An antibody facing this PDZ domain-containing protein from a bony vertebrate has a mixed chemical problem. The site interleaves charged side chains, greasy patches and exposed backbone, and any polar group that gives up water on binding needs a partner in return.

Target sequence: TAGISFAIPSDKIRQFLAESYDRQKDAKKKYIGVRMMTLTPALAKELKTRHRDFPDITSGAYVMEVIAKTPAANGGLKDHDVIISINGQRISTATDVSAAIKRDDVLRIVVRRGNEDAILTIMPMEIDP

Starting antibody Fv, heavy and light variable domains: VH: QVQLVQSGAEVKKPGASVKVSCKASGYTFTSYGISWVRQAPGQGLEWMGWIYPKSGLTSYNQKLQGRVTMTTDTSTSTAYMELRSLRSDDTAVYYCARINRRSGDTFDYWGQGTLVTVSS VL: DIVMTQSPDSLAVSLGERATINCKSSQSIESGDFGGDYLTWYQQKPGQPPKLLIYWVDTLESGVPDRFSGSGSGTDFTLTISSLQAEDVAVYYCQSEVDGVYTFGQGTKLEIK

Predicted complex (target, then binder):
Amino acid sequence: TAGISFAIPSDKIRQFLAESYDRQKDAKKKYIGVRMMTLTPALAKELKTRHRDFPDITSGAYVMEVIAKTPAANGGLKDHDVIISINGQRISTATDVSAAIKRDDVLRIVVRRGNEDAILTIMPMEIDP
Amino acid sequence: QVQLVQSGAEVKKPGASVKVSCKASGYTFTSYGISWVRQAPGQGLEWMGWIYPKSGLTSYNQKLQGRVTMTTDTSTSTAYMELRSLRSDDTAVYYCARINRRSGDTFDYWGQGTLVTVSS
Amino acid sequence: DIVMTQSPDSLAVSLGERATINCKSSQSIESGDFGGDYLTWYQQKPGQPPKLLIYWVDTLESGVPDRFSGSGSGTDFTLTISSLQAEDVAVYYCQSEVDGVYTFGQGTKLEIK
């Protein structure tokens, strides 16, 4: 059947390659919508004086503010959480979070919240609207 | 319309302090941070620090050696920057700027600037 | 401490020609809730406060003309004006942000040749 065995038209091939090239060129522009900072012992001490319920922890990625109507907010991240693990990998710095966002499309995030841990699922939003 | 309106120019002697105000309008003051940036005559921009009004959390440029304090008054939507132990090389235009969390924590709106002159 | 180094310190470009300004960070600036670099460009005209042009390397701020573009990765970044206009005469600054610490480059003065 000649019609079914035809190769994909060259214009569709060009479109596919252009779309793949553009996607790969713009790949990894994802975010979750939170102001964060690497938690240090000094910052932890400061935060304990400002927030009595701040966890007794000195390492991780501190969530300073969660932006409304973002993946972080929708996923249940809260101000003053400390991110300690993403997808089974330890999080010690904000750079570790950035790397996880770049690497993965679904983030299983463990936060220390007060004296307990919470497990959240967040899917980063692509920036190219 | 977002606006940041700063206090007027000041002339100070070495050793004195200066406190510059930045009154915000046109947005929810506690939802954004305020950064302070200075620029000496003919020189580039130097980041001084920021404050987030909601939390009171601050971050300062360590090169200012603890001479700077940033505060806010949420009832008047006003941010303040105080620089102590002034020196002649503190002569600069001092800007406040709003920190936009949706655009990578960048400075999207700036005040008009306040000239502080420190002369012996 | 992060150092942001721009080159050149100044340049003169003919109207309608391409202007290119480079910015190099002393270390990685990939840190936060964005899976990329926290690199920002500002424009400052004489007697005015700086104006935000580009954030996250290559995202144009609303109202910025399409002739402005950003590029780069790692520690090396570029601001390009594809066809210089008279109103583009200004000093341009790159900026990084890591863990709540902001650092500006020294600035690049752009003039009409």

All structures and binding outcomes here are predictions from modeled complexes, not measurements. Heavy-chain residues carry the prefix H:, light-chain residues L:, and target residues none; numbering is sequential along each chain.

At the start, CDR-L1 lies between the target's Lys29 to Val34 stretch and the helix bearing Ser98, while the heavy chain reaches Met64 and Glu65. Each design is built on and compared with the best so far, the incumbent.

## Design 1

Problem: Is L:aspartate 33 to serine, in CDR-L1, neutral for predicted binding?

Solution: No, it is detrimental. L:Asp33 hydrogen-bonds to the backbone of Ile32, Gly33 and Val34. Serine loses the Gly33 bond and the packing against Ile32. A short hydroxyl probably suits this run of backbone less well than a carboxylate.

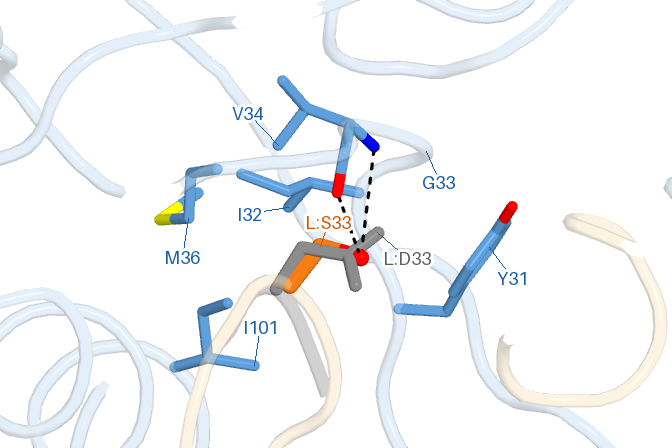
L:aspartate 33 to serine near Ile32, Gly33 and Val34, with the old side chain gray, the new one orange and target residues blue. In every panel, a dashed line is a polar contact in that particular model; a bond that most other predictions lack is treated as absent in the text.

## Design 2

Problem: True or false: L:phenylalanine 34 to threonine strengthens predicted binding.

Solution: False; it gets far weaker. Phenylalanine rests against Lys29 and Ile127, and its backbone bonds to Ser98. Threonine touches Tyr31 and Ile127 but loses the other two partners. A small polar residue may cover this surface poorly.

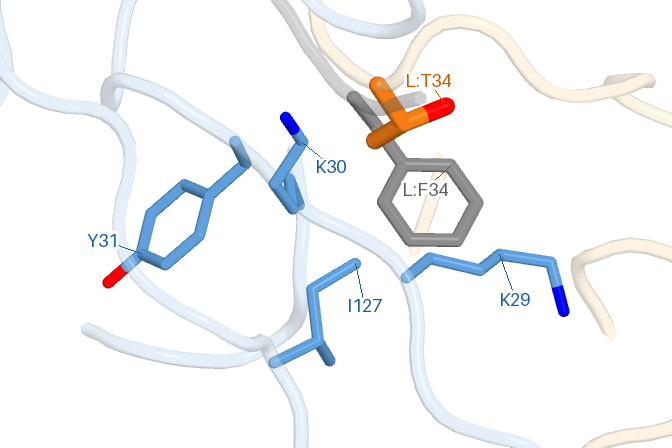
L:phenylalanine 34 to threonine beside Lys29, Tyr31 and Ile127.

## Design 3

Problem: With H:arginine 101 to proline, L:glycine 32 to proline and L:glycine 35 to alanine, would the modeled antibody lose grip?

Solution: Yes, its grip would loosen greatly. In the incumbent, H:Arg101 of CDR-H3 forms a salt bridge with Glu65, L:Gly32 bonds to the backbone of Ala94 and Ser98, and L:Gly35 to that of Lys30. The variant has no reliable modeled position, so its contacts cannot apportion blame.

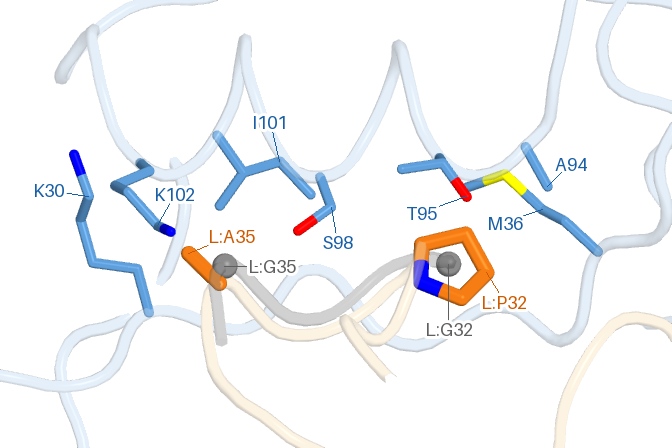
L:glycine 32 to proline and L:glycine 35 to alanine near Lys30, Ala94 and Ser98.

## Design 4

Problem: H:glycine 56 to tyrosine, L:aspartate 99 to glutamate and L:glycine 100 to serine: keep or toss?

Solution: Toss; predicted binding worsens. H:Tyr56 merely preserves a backbone bond to Arg50, and L:Ser100 only grazes Met36 and Met37. In CDR-L3, L:Glu99 still bonds to Thr38 but loses aspartate's packing and its bond to that residue's backbone. The longer acid may fit poorly, though it is not tested alone.

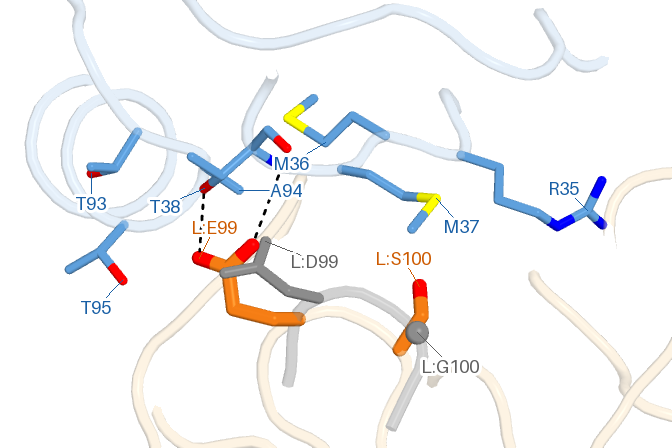
L:aspartate 99 to glutamate and L:glycine 100 to serine near Met36, Met37 and Thr38.

## Design 5

Problem: Are L:glycine 35 to threonine and L:glycine 100 to methionine together neutral for predicted binding?

Solution: No, they are beneficial, and this design becomes the incumbent. L:Thr35 keeps glycine's backbone bond to Lys30, adds another hydrogen bond there, and nestles against Lys30, Ile101 and Lys102. Where glycine hardly reached Arg35, L:Met100 lies against Arg35, Met37 and Met64. Filling these spaces plausibly outweighs the lost salt bridge from L:Glu30 to Lys102, but the mutations share the credit.

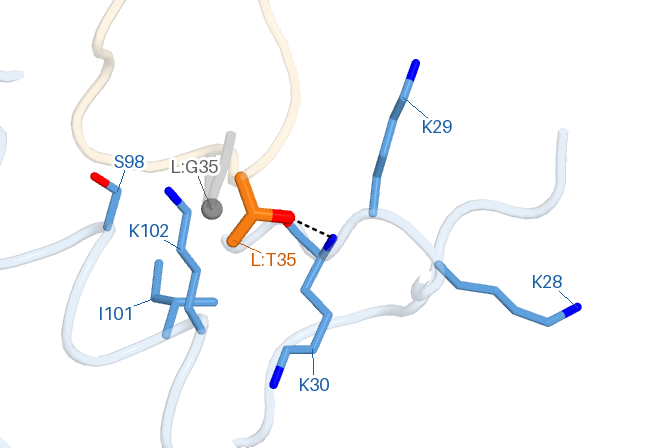
L:glycine 35 to threonine beside Lys30, Ile101 and Lys102.

## Design 6

Problem: True or false: H:arginine 101 to proline, L:serine 31 to alanine and L:glycine 32 to proline strengthen predicted binding.

Solution: False; it gets weaker. L:Pro32 adds contact with Met36 and Ala94, while L:Ala31 gives up serine's backbone bond to Ser98. H:Pro101 touches Arg35 and Ile67 but cannot pair with Glu65. That missing salt bridge is one possible cost.

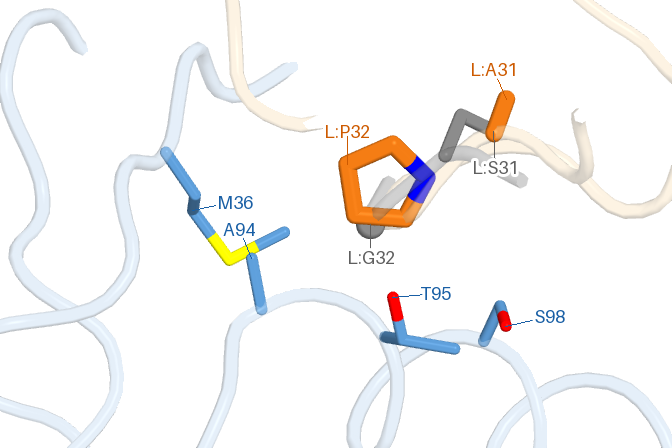
L:glycine 32 to proline and L:serine 31 to alanine near Met36, Ala94 and Ser98.

## Design 7

Problem: With H:arginine 101 to leucine, L:aspartate 33 to phenylalanine and L:glycine 36 to leucine, would the modeled antibody lose grip?

Solution: Yes, severely, and no dependable complex emerges. Greasy side chains replace the partner of Glu65, the acid that bonds to the Val34 backbone, and a glycine that skims Lys29. Lost polar pairing or crowding could be responsible.

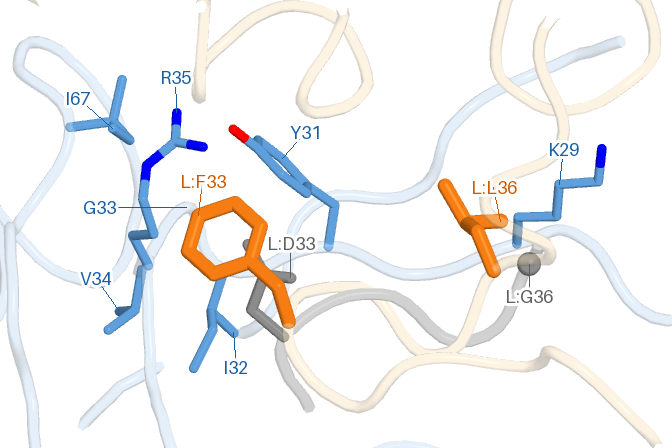
L:aspartate 33 to phenylalanine and L:glycine 36 to leucine, overlaid on the earlier pose near Lys29, Ile32 and Val34.

## Design 8

Problem: H:arginine 101 to proline with L:glycine 32 to proline: keep or toss?

Solution: Toss; predicted binding worsens sharply. L:Pro32 again meets Met36 and Ala94. H:Pro101 gains a backbone bond to Tyr31 and contact with Ile67, but the Glu65 bridge goes, and L:Phe34 and L:Trp56 slip off Tyr31. The new contacts apparently do not repay the losses.

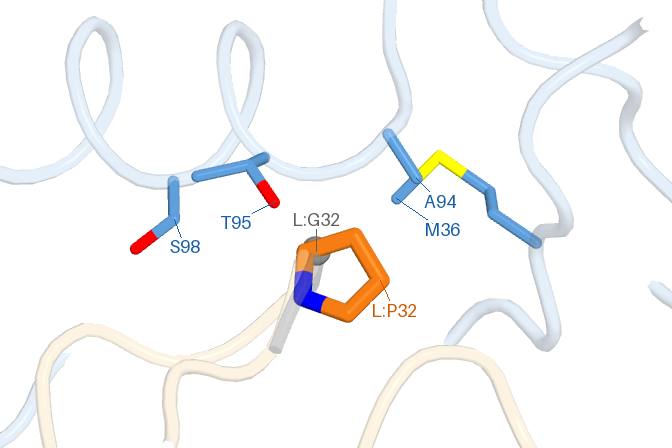
L:glycine 32 to proline near Met36, Ala94 and Ser98.

## Design 9

Problem: Is L:glycine 32 to proline, by itself, neutral for predicted binding?

Solution: No, it is strongly detrimental. Glycine bonds to the Ser98 backbone, whereas the proline variant cannot be placed with confidence. Proline restricts backbone shape, which this version of the loop may not accommodate. H:Pro101 therefore need not be the sole cause of the earlier losses.

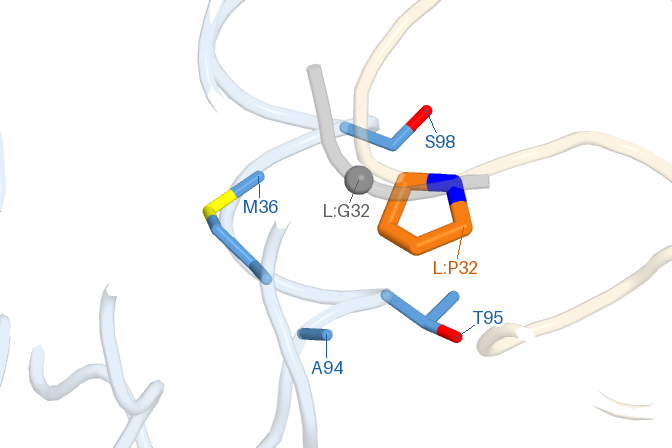
L:glycine 32 to proline beside Ala94, Thr95 and Ser98.

## Design 10

Problem: True or false: H:tryptophan 50 to leucine with H:arginine 101 to valine strengthens predicted binding.

Solution: False; it gets far weaker, with no trustworthy binding geometry. In CDR-H2, H:Trp50 spreads its ring over Met37 and Met64. Leucine offers less surface and valine has no charge for Glu65, so either change could matter.

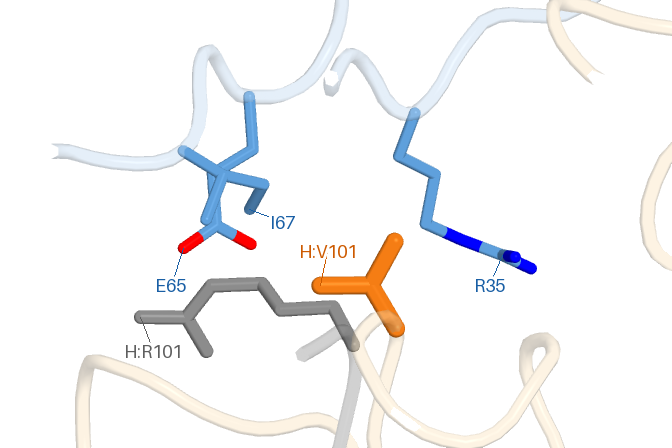
H:arginine 101 to valine near Arg35, Glu65 and Ile67.

## Design 11

Problem: With H:arginine 102 to glutamate and L:glycine 32 to leucine, would the modeled antibody lose grip?

Solution: Yes, by a wide margin. The mutations reverse the charge of a residue resting on Ile67 and add bulk where glycine meets the Ser98 backbone. The resulting complex is too uncertain to reveal the cause.

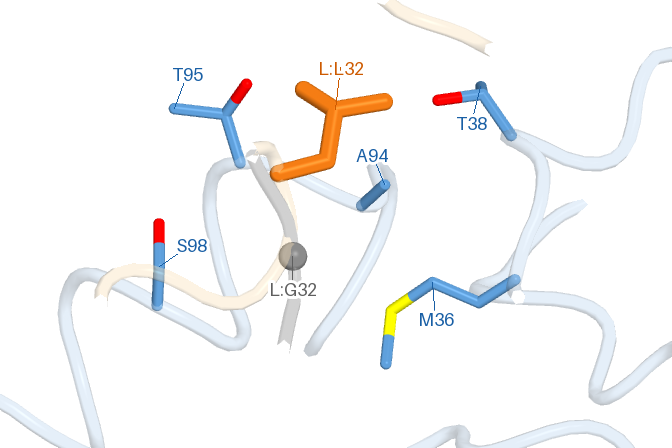
L:glycine 32 to leucine, overlaid on the earlier pose near Met36, Ala94 and Ser98.

## Design 12

Problem: H:arginine 101 to phenylalanine, L:aspartate 33 to serine and L:threonine 35 to alanine: keep or toss?

Solution: Toss; predicted binding worsens. H:Phe101 retains contact with Arg35 but not the Glu65 bridge, although H:Tyr52 and H:Lys54 now engage Glu65. L:Ser33 loses touch with Tyr31. L:Ala35 still reaches Ile101 and Lys102 but lacks threonine's extra bond and packing at Lys30. Several small losses may be adding up.

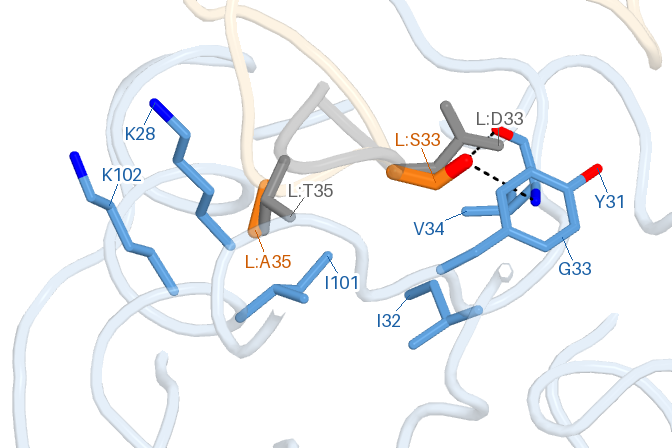
L:aspartate 33 to serine and L:threonine 35 to alanine near Tyr31, Val34, Ile101 and Lys102.

## Design 13

Problem: Are H:aspartate 105 to glycine, L:glycine 32 to proline and L:phenylalanine 34 to isoleucine together neutral for predicted binding?

Solution: No, they are beneficial, and all three pass into the new incumbent. H:Gly105 surrenders a salt bridge to Arg35, which gains a hydrogen bond from L:Tyr102. L:Pro32 fits against Met36 and Ala94 while keeping the Ser98 backbone bond. L:Ile34 preserves phenylalanine's contacts with Lys29 and Tyr31. Elsewhere, L:Glu30 regains Lys102 and L:Asp33 bonds to Gly33 again.

Since this proline is harmful alone in Design 9, its effect seems to depend on the accompanying mutations. Perhaps the smaller, still nonpolar isoleucine lets the loop settle, but no design isolates that effect.

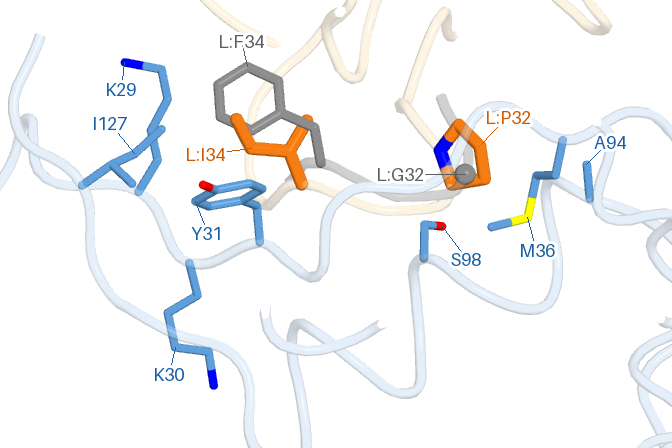
L:phenylalanine 34 to isoleucine and L:glycine 32 to proline near Lys29, Tyr31, Met36 and Ala94.

## Design 14

Problem: True or false: L:proline 32 to methionine with L:aspartate 33 to methionine strengthens predicted binding.

Solution: False; it gets much weaker. Both methionines find surface to lean on, L:Met32 at Met36, Ala94 and Thr95, and L:Met33 from Tyr31 to Arg35. Yet the hydrogen bonds these positions made to Ser98, Ile32, Gly33 and Val34 all vanish. Greasy contact seems a poor substitute for pairing with backbone.

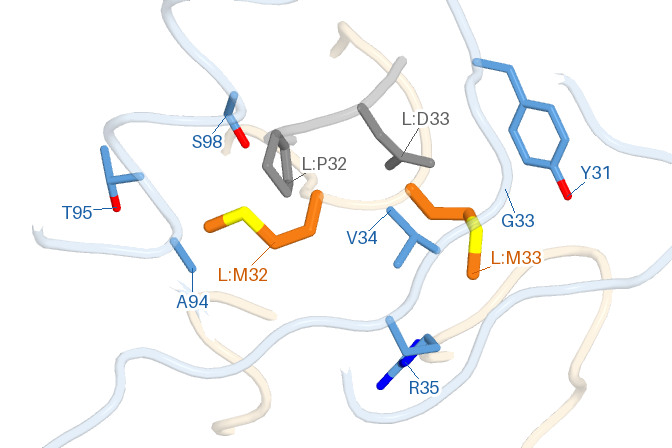
L:aspartate 33 to methionine and L:proline 32 to methionine near Gly33, Val34 and Ala94, with the old binder overlaid on the new pose.

## Design 15

Problem: With H:glycine 105 to serine and L:aspartate 33 to serine, would the modeled antibody lose grip?

Solution: Yes, its grip would loosen greatly. Glycine brushes Arg35, whereas H:Ser105 finds no lasting partner. L:Ser33 keeps its bonds to the target backbone but stops packing against Ile32, and neighboring L:Pro32 loses its Ser98 bond. The direction agrees with Design 1, though the heavy-chain mutation may contribute.

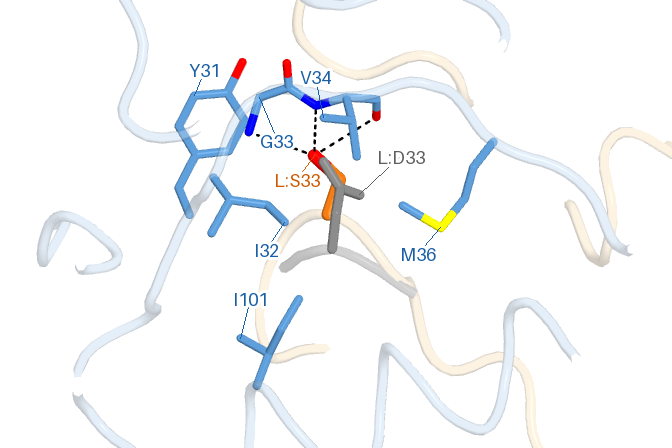
L:aspartate 33 to serine near Ile32, Gly33 and Val34.

## Design 16

Problem: L:serine 31 to alanine: keep or toss?

Solution: Keep; predicted binding improves, making this the incumbent. Both side chains only graze Ser98, and the one gain is elsewhere, between L:Trp56 and Tyr31. The contacts explain little, so the effect may be on loop shape. It fits with Design 6 suffering less than Design 8, which lacks only this alanine.

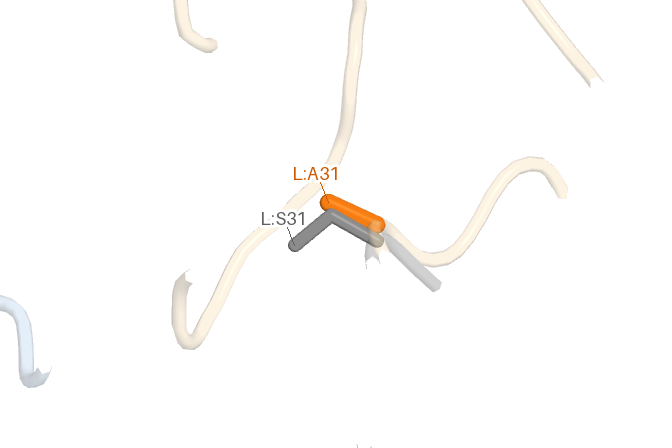
L:serine 31 to alanine, with no target residue near enough to draw.

## Design 17

Problem: Are L:glutamate 30 to serine and L:alanine 31 to aspartate together neutral for predicted binding?

Solution: No, they are strongly detrimental. L:Ser30 loses glutamate's contact with Ser98 and its salt bridge to Lys102. L:Asp31 gains a backbone bond to Ser98 but does not take over the bridge, and L:Pro32 leaves Met36. Moving the acid one position along apparently disturbs the fit against the helix.

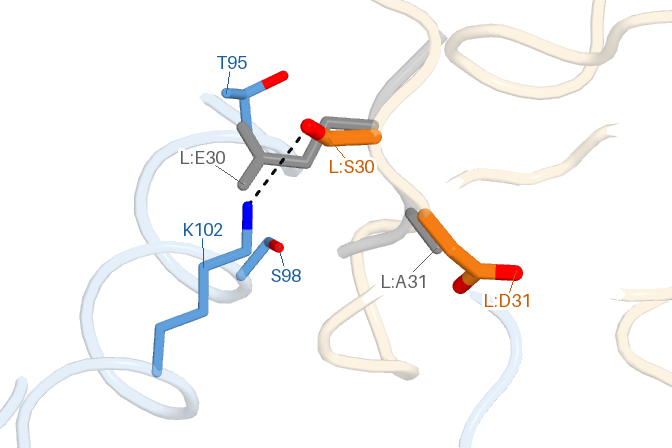
L:glutamate 30 to serine and L:alanine 31 to aspartate near Thr95, Ser98 and Lys102.

## What this target wants

Design 16 is the best overall, with a confidently modeled interface and much better predicted binding than the start. It carries H:Gly105, L:Ala31, L:Pro32, L:Ile34, L:Thr35 and L:Met100.

Final sequence: VH: QVQLVQSGAEVKKPGASVKVSCKASGYTFTSYGISWVRQAPGQGLEWMGWIYPKSGLTSYNQKLQGRVTMTTDTSTSTAYMELRSLRSDDTAVYYCARINRRSGGTFDYWGQGTLVTVSS VL: DIVMTQSPDSLAVSLGERATINCKSSQSIEAPDITGDYLTWYQQKPGQPPKLLIYWVDTLESGVPDRFSGSGSGTDFTLTISSLQAEDVAVYYCQSEVDMVYTFGQGTKLEIK

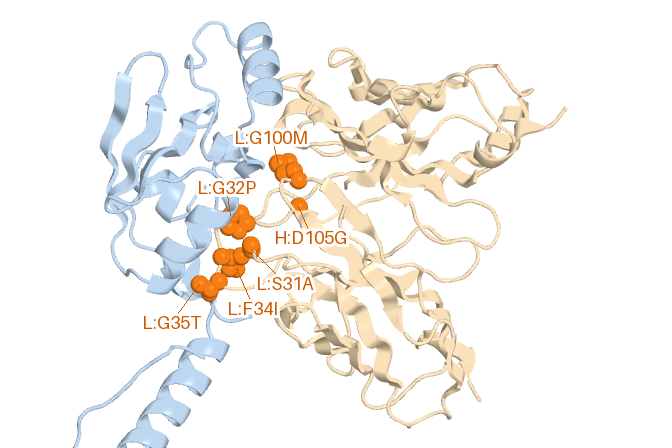
The final complex, with the target pale blue, the binder pale orange and side chains that differ from the start as orange spheres.

The predictions favor a CDR-L1 that pairs closely with target backbone: aspartate at L:33 for Ile32 to Val34, and threonine at L:35 for Lys30 and the nearby helix. They favor alanine at L:31 and a nonpolar side chain at L:34, against Lys29 and Tyr31. Proline at L:32 is favored only in company with L:Ile34 and H:Gly105.

Around that loop, the favored designs cover Met37 and Met64 with large nonpolar groups, H:Trp50 and L:Met100, and keep the short acid L:Asp99 at Thr38. The best pairs H:Arg101 with Glu65, L:Glu30 with Lys102, L:Asp58 with Lys29 and L:Glu97 with Arg35, although improvement can survive a lost salt bridge.

The predictions discourage replacing L:Asp33, putting threonine at L:34, placing long side chains at L:32, shifting the acid from L:30 to L:31, and removing the charge at H:101. The last three rest only on combined mutations, so treat them as less certain.